The target is the Glc operon protein GlcG from Gammaproteobacteria: MHSRPSLDAQEITALLDAALAEAGRNEWLVSIAVVDDGGHLLAFRRLPGATPSSAQIAIDKARSAALTRRPTRFFADMLSTGQPGAAFLHNVMPMPGGLPLLHEGQCLGGIAASGVRADFDEQIATAGIAALALTEQRHN

The starting binder is a nanobody of 116 residues, numbered here sequentially along the chain: QLQLVESGGGLVQAGGSLRLSCTASGSTDYEGWFRQGPGKEREFVAYIYVIFGLTYYADSVKGRFTISRDNAKNTLYLQMNSLKSEDTAVYYCAAIKVFSSKDRVWGKGTRVTVSS

Backbone model:
Amino acid sequence: MHSRPSLDAQEITALLDAALAEAGRNEWLVSIAVVDDGGHLLAFRRLPGATPSSAQIAIDKARSAALTRRPTRFFADMLSTGQPGAAFLHNVMPMPGGLPLLHEGQCLGGIAASGVRADFDEQIATAGIAALALTEQRHN
Amino acid sequence: QLQLVESGGGLVQAGGSLRLSCTASGSTDYEGWFRQGPGKEREFVAYIYVIFGLTYYADSVKGRFTISRDNAKNTLYLQMNSLKSEDTAVYYCAAIKVFSSKDRVWGKGTRVTVSS
């Protein structure tokens, strides 16, 4: 048996809150999802006014990123470069906006946004990850 | 024993350009730039998700600063264009060891002074 790192409650909250703050700064109405390394939902928010379809799409993007360990943009690029089979891959959402949460070669999960242009959805997810990157070391 | 060494700071006139470098002694997942101006708290400038090359910028520097990385040299860059007096600060390189880690590795800083 191996011990594997996993997201704790503070980290899950920080990811979601930072992504929500980025959406708020830009007045973007989106759904945001955080999933574990198995693609199961850890946190979710649909902003009032975000389209209903954005809810499942955000979850699907986050799951796709976690299970494939790639940004969902990777599969969107496959479609745009003449590889239409990307649309039929199991557990793949070929739309930008989902990012894997990698740590020292291990996947901790995924984060995604949906509801605005796909590059803005990806910007929201990138901002979420920045919260963990921006966490300051506390001094005692 | 990850270590970060910044260079490239200096005195520059407003409207000018400067490129900062930060060399890492080992592998990282996330790297970024922070700055601390006179009498101010340290603030975020930019970061890169190293393996995928995804970047994120503070609003105050968008369009003027570009973060990039030479992975072969383990070197992070900050290209600073259209510099303003409010960009005067000590700039710190940081490497972030991910999720569940509260430890961040900092460089010693490099001073940038933008004169009017």
């Amino acid at each position: 048996m191996h011990s594997r790192p996993s997201l704790d409650a503070q980290e899950i909250t920080a990811l979601l809150d930072a992504a929500l703050a980025e959406a708020g700064r830009n007045e973007w109405l989106v759904s945001i999802a955080v999933v574990d390394d198995g693609g199961h939902l850890l946190a979710f928010r649909r902003l009032p006014g975000a389209t209903p379809s954005s809810a499942q799409i955000a979850i699907d993007k986050a799951r796709s990123a976690a299970l494939t360990r790639r940004p969902t943009r990777f599969f969107a690029d496959m479609l745009s470069t003449g590889q239409p089979g990307a649309a039929f891959l199991h557990n793949v959402m070929p739309m930008p906006g989902g990012l894997p949460l990698l740590h020292e070669g291990q996947c901790l999960g995924g984060i995604a946004a949906s509801g605005v242009r796909a590059d803005f959805d990806e910007q929201i997810a990138t901002a979420g990850i920045a919260a963990l990157a921006l966490t300051e070391q506390r001094h005692n | 024993q990850l270590q970060l060494v910044e260079s490239g700071g200096g005195l520059v006139q407003a409207g000018g350009s400067l490129r900062l470098s930060c060399t890492a002694s080992g592998s990282t997942d996330y790297e970024g730039w922070f700055r601390q101006g006179p009498g101010k708290e340290r603030e975020f400038v930019a970061y890169i998700y190293v393996i995928f090359g995804l970047t994120y910028y503070a609003d105050s520097v968008k369009g003027r600063f570009t973060i990039s990385r030479d992975n072969a040299k383990n070197t992070l860059y900050l290209q600073m264009n259209s510099l303003k007096s409010e960009d005067t600060a000590v700039y710190y390189c940081a490497a972030i060891k991910v999720f569940s880690s509260k430890d961040r590795v900092w460089g010693k800083g490099t001073r940038v002074t933008v004169s009017s």

The site centres on a target strand, L99 to H103, the loop that follows it, and a helical stretch from E122 to L134. It offers exposed backbone for hydrogen bonding beside a largely nonpolar surface, with target E22, R25 and P71 nearby. All structures and outcomes here are computed, and none has been checked by experiment. Each variant is made from the best design so far, the incumbent, and compared with it.

The first variant is I51V/I96T. Binder I51 only grazes target L102, while binder I96 rests on target A133. Predicted binding is greatly reduced, and the variant cannot be placed reliably on the target. Both side chains get smaller, but such light contacts do not explain so large a loss.

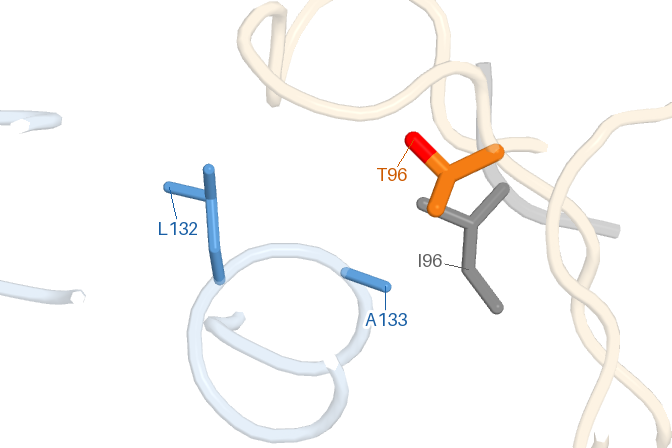
I96T beside target L132 and A133, with the old side chain in gray, the new one in orange and target residues in blue. These views use one predicted model apiece and draw its polar contacts as dashes; the discussion ignores those that don't recur across predictions.

Y47F/Y49R changes two tyrosines. Binder Y47 lies against target T126 and A130, and binder Y49 hydrogen-bonds to the backbone of target P100 and L102 while touching I129. The pair is predicted to be severely damaging, with no dependable bound model. Replacing a rigid ring at the strand with a flexible, charged chain is a plausible cause, though Y47F may contribute.

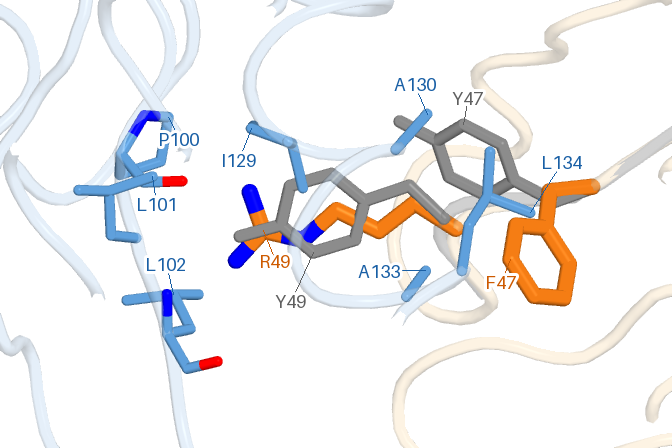
Y47F/Y49R overlaid on the incumbent's pose, near target P100, L102, I129 and A130.

In F52N/K102E, the binder's phenylalanine starts out nestled against target P71, P100 and L102, and its lysine just reaches target Q10 and Q137. This variant is far inferior by the score, and its position on the target is uncertain. A small polar amide probably cannot cover that nonpolar patch, although the charge reversal is not tested separately.

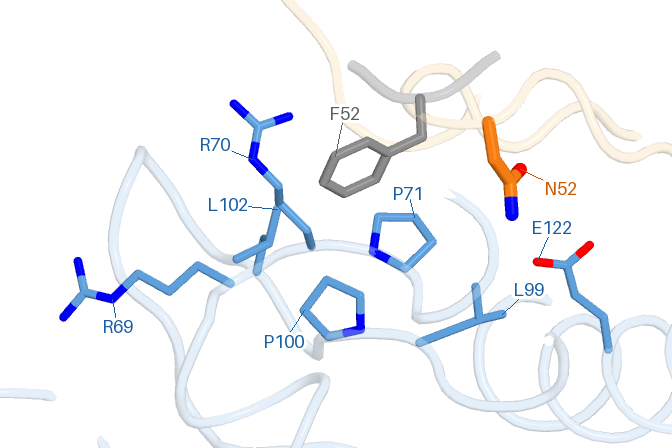
F52N among target P71, P100 and L102.

Next comes V98G/F99L. Binder V98 leans on target H103, and binder F99 contacts target L7, H103, L108 and L132. The change is predicted to be neutral, so the starting design stays. The glycine makes only glancing contact, while the leucine meets target L101 and L132 and hydrogen-bonds through its backbone to target H103. Elsewhere, binder D59 gains a salt bridge with target R25, but binder D103 approaches the like-charged target E104. Gains and losses may simply cancel.

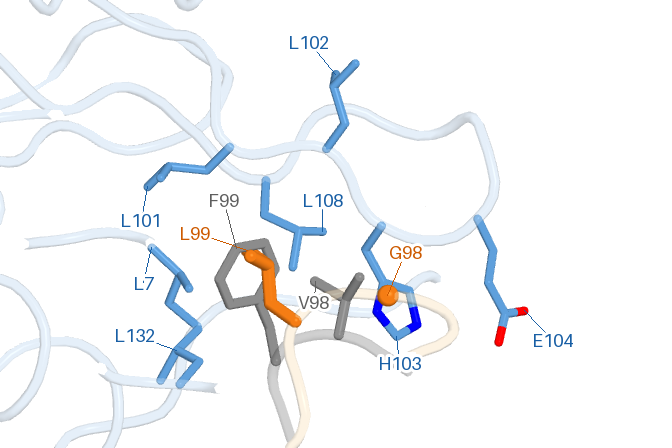
V98G/F99L near target L101, H103 and L132.

Y30W/F99I alters the same phenylalanine along with binder Y30, which hydrogen-bonds to the backbone of target L102 and touches I129. Predicted binding is reduced, and no trustworthy complex emerges. Tryptophan lacks the tyrosine hydroxyl and isoleucine branches close to the backbone, so either might fit poorly along the strand.

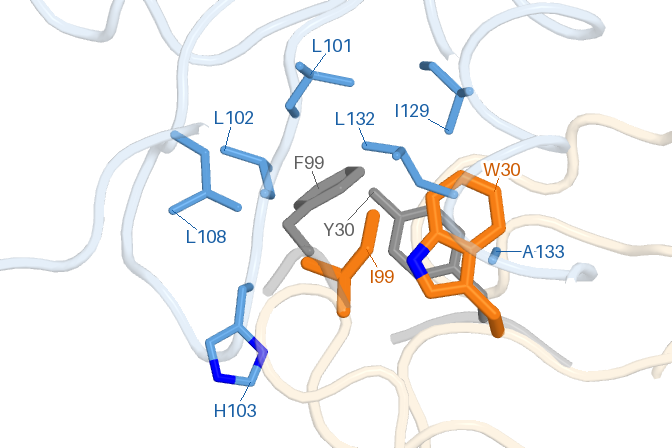
Y30W/F99I with target L102, H103, I129 and L132.

Y49F/D103S removes the hydroxyl from binder Y49, which bonds to the target strand, and replaces an aspartate that hardly reaches target Q137. It is predicted to be strongly deleterious, leaving no reliable binding geometry. Since the aspartate contributes so little contact, the missing hydroxyl is the likelier cause.

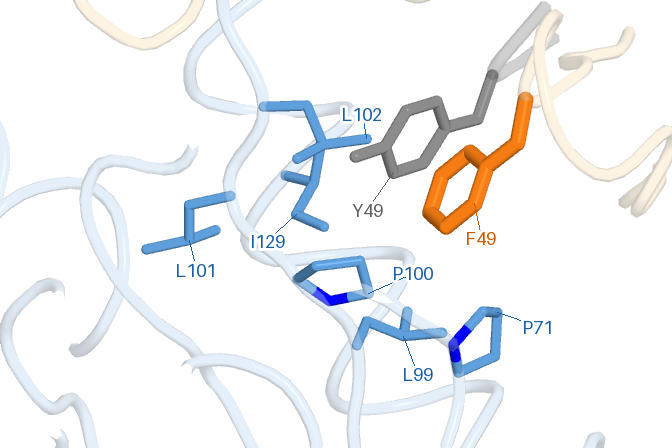
Y49F beside target P100, L102 and I129.

In D29E/S101P, binder D29 begins with a hydrogen bond to the backbone of target E104, and binder S101 has no consistent partner. Predicted binding is improved, and this becomes the incumbent. The glutamate keeps the bond, and the proline brushes target T135 and E136. Binder L54 gains contact with target E122, while binder Y49 loses its bond to target L102. The contacts give no clear explanation, though proline may stiffen its loop.

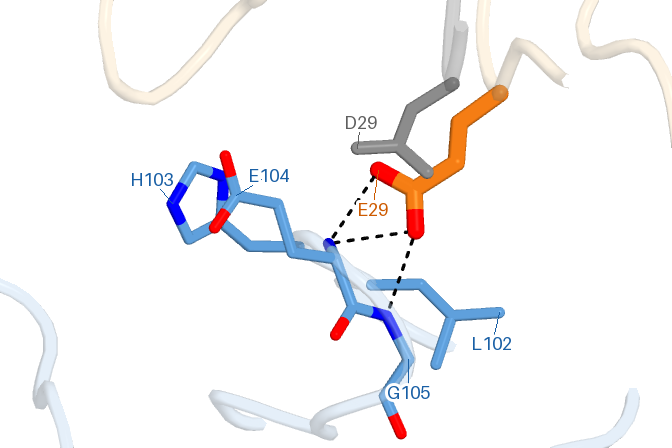
D29E next to target H103, E104 and G105.

E29N/P101H revisits both positions, the glutamate bonded to target E104 and the proline skimming target T135 and E136. The result is much inferior by the score, with no convincing placement. Losing the carboxylate, the proline's rigidity or both could be responsible.

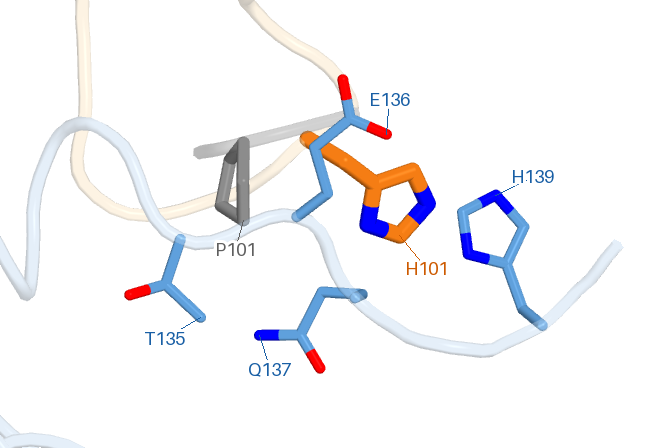
P101H near target T135, E136 and Q137.

Y56L/R104D involves binder Y56, which hydrogen-bonds to target E22 and R25 and covers A127 and A130, and binder R104, which bonds to the backbone of target A133 and lies along E136. The pair is predicted to be deleterious. The leucine retains only target A127, and the aspartate forms a salt bridge with target R138. That new pairing apparently does not repay the lost hydrogen bonds.

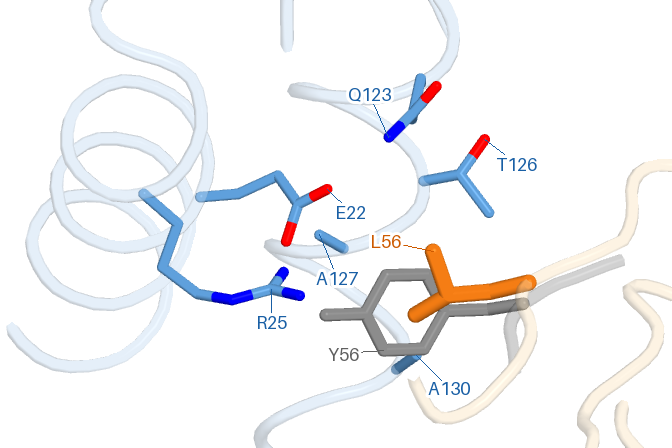
Y56L facing target E22, R25, A127 and A130.

V98G/R104V replaces the same arginine together with binder V98, which now sits against target I129, L132 and A133. Predicted binding is sharply reduced, and the bound arrangement is unresolved. V98G was tolerated in an earlier pairing, which points toward the loss of arginine's reach and hydrogen bonding, but the valine's surroundings have changed since then.

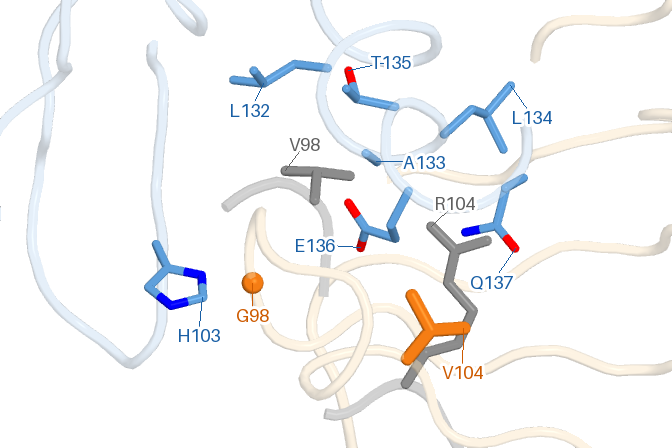
V98G/R104V alongside target L132, A133 and E136.

With E29T/Y30L, the residues replaced are the binder glutamate bonded to target E104 and the tyrosine resting on target I129. This is predicted to be highly damaging, and no firm model of the complex results. Both replacements are shorter and may fail to reach their partners.

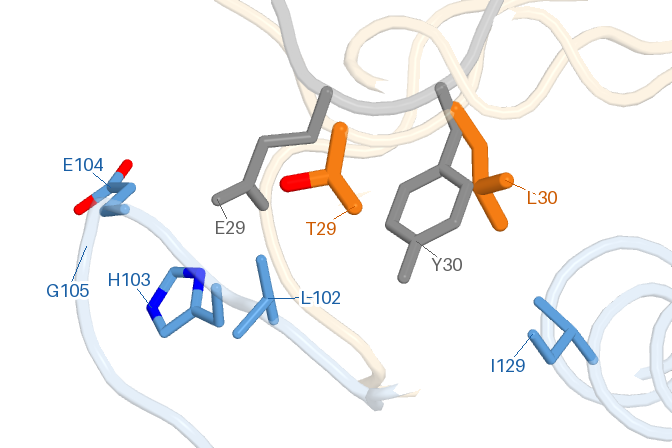
E29T/Y30L near target L102, E104 and I129.

E29Y/Y47W enlarges that glutamate and binder Y47, currently in contact with target A130. By the score it is far inferior, without a credible docked position. Extra bulk against the target's helix or loop could be the problem, as could the lost charge.

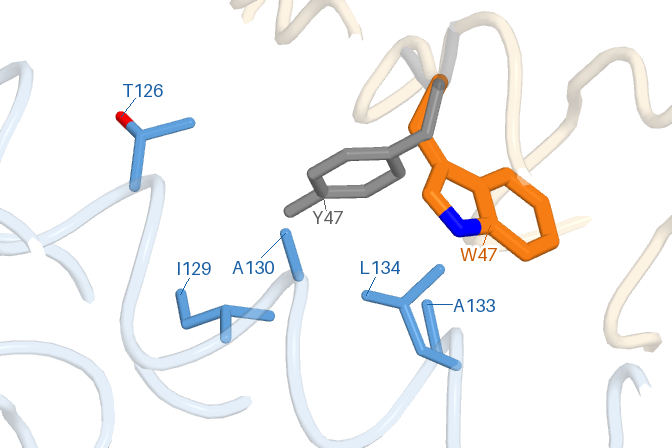
Y47W overlaid on the incumbent's pose, beside target T126, A130 and L134.

E29Q/S100Y converts the glutamate at the target's E104 loop to its amide and replaces a serine that lightly touches target H103. Predicted binding is again greatly reduced, with no reliable placement. Glutamine preserves length, so charge may matter at binder position 29, but the large new tyrosine could equally be at fault.

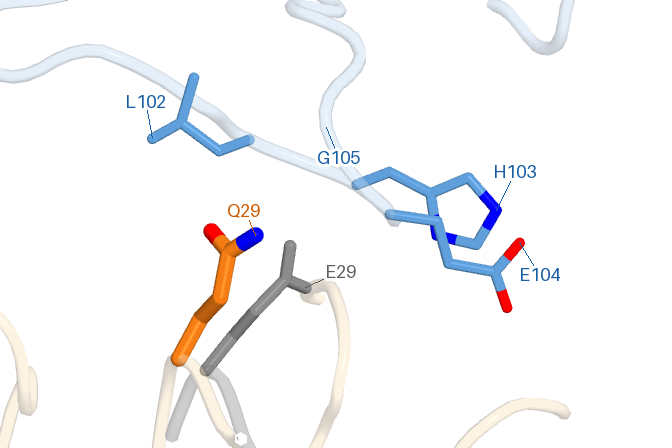
E29Q beside target H103, E104 and G105.

In I51A/L54I, binder I51 has only marginal contact with target L102, and binder L54 lies against target L99 and E122. The variant is predicted to be beneficial and is carried forward. The alanine has no lasting contact, while the isoleucine settles against target P71 and T126. Binder Y56 also picks up target T126 but loses its bond to target R25. Isoleucine's branching may suit this surface better, although neither substitution is tested alone.

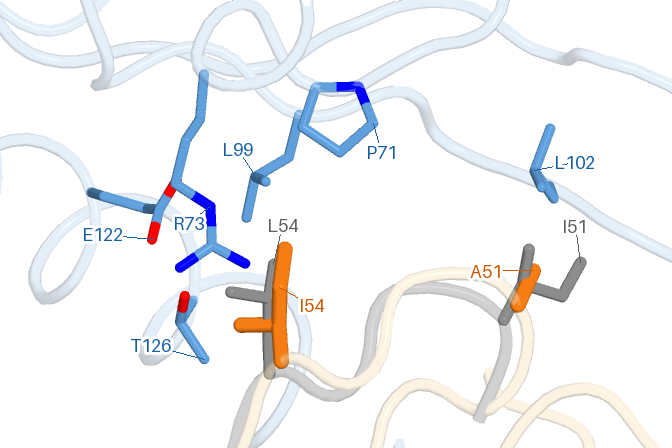
I51A/L54I with target P71, L99, E122 and T126.

K97R/F99L changes binder K97, salt-bridged to target E104, and binder F99, now touching target L7, E11, L101, H103, L108 and L132. The combination is predicted to be very damaging. Arginine keeps the salt bridge, but the leucine reaches only target P5 and L108. Target I129 gains contact with binder Y49 and loses it with binder V98. Since F99L was tolerated before, the trouble may lie in how the loop sits when both substitutions are present.

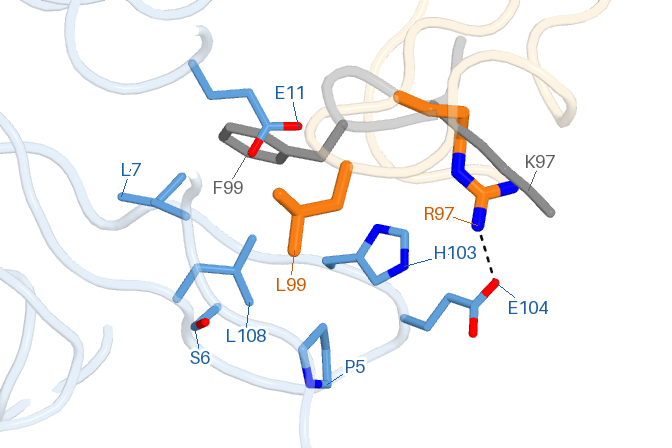
K97R/F99L near target P5, E104 and L108.

I96T/F99L pairs the same phenylalanine replacement with a change to binder I96, which still rests on target A133. It is superior by the score and takes over as incumbent. Threonine keeps that contact, while the leucine fits against target L101, L132 and A133 and bonds through its backbone to target H103. Binder Y30 adds contacts with target L102 and A133, and binder Y47 with target T126. In exchange, binder E29 loses its bond to target E104, and binder F44 and Y56 leave target L134 and A130, respectively. Both substitutions appeared in much poorer variants, so the benefit probably depends on context, perhaps on seating the leucine between strand and helix.

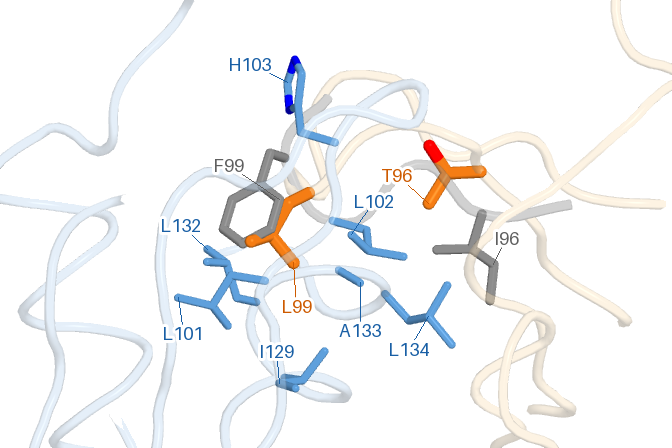
I96T/F99L among target L101, H103, L132 and A133.

Y30N/Y49R replaces two binder tyrosines that both touch target L102 and I129 and hydrogen-bond to the strand's backbone. Predicted binding is heavily reduced. The asparagine retains only target A133, the arginine touches and bonds to target P100 alone, and binder P101 loses contact with target L132. Removing both rings and their bonds from target L102 is the likely cost.

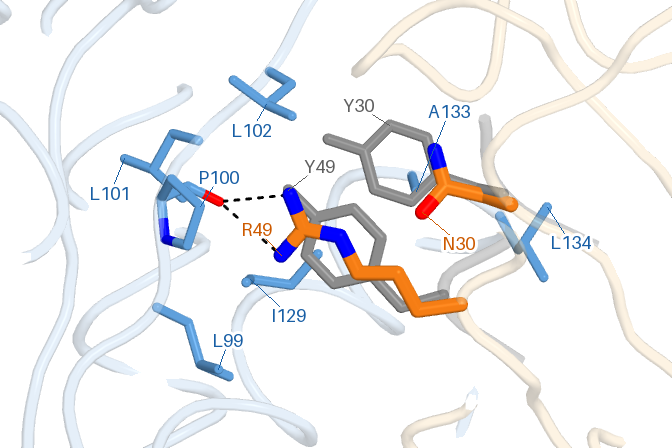
Y30N/Y49R beside target P100, L102, I129 and A133.

The best design overall carries D29E/I51A/L54I/I96T/F99L/S101P. Its modelled interface is confident, and its predicted binding is greatly improved over the start. Its sequence is: QLQLVESGGGLVQAGGSLRLSCTASGSTEYEGWFRQGPGKEREFVAYIYVAFGITYYADSVKGRFTISRDNAKNTLYLQMNSLKSEDTAVYYCAATKVLSPKDRVWGKGTRVTVSS

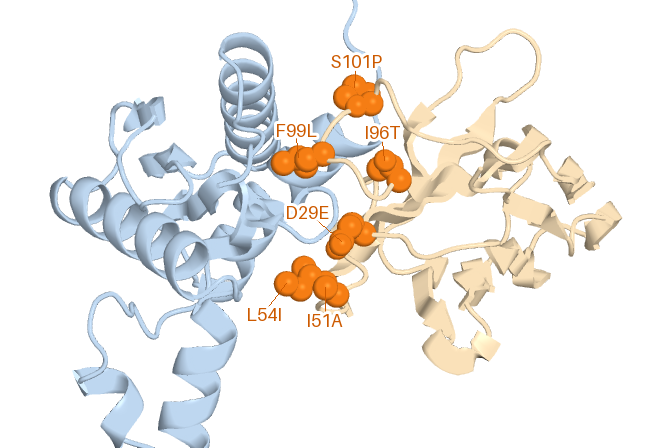
The whole final complex, with the target in pale blue, the binder in pale orange and side chains that differ from the start as orange spheres.

For this target, the predictions favor aromatic side chains along the exposed strand. Binder Y30 and Y49 combine backbone hydrogen bonds with cover for target L102 and I129, and binder F52 occupies the patch by target P71 and P100. On the helical side, binder F34 and Y47 meet target L134, binder Y56 bonds to target E22, and binder R104 pairs with target E136. Mid-sized branched residues fill in around them, in the combinations I54 with A51 and L99 with T96, and an acidic binder residue 29 does well alongside P101.

The predictions disfavor variants that strip the hydroxyl from binder position 30 or 49, make 52 polar, neutralize 29 or shorten 104. Because every substitution came with a partner, these are inferences, and each is best checked in the context where it will be used.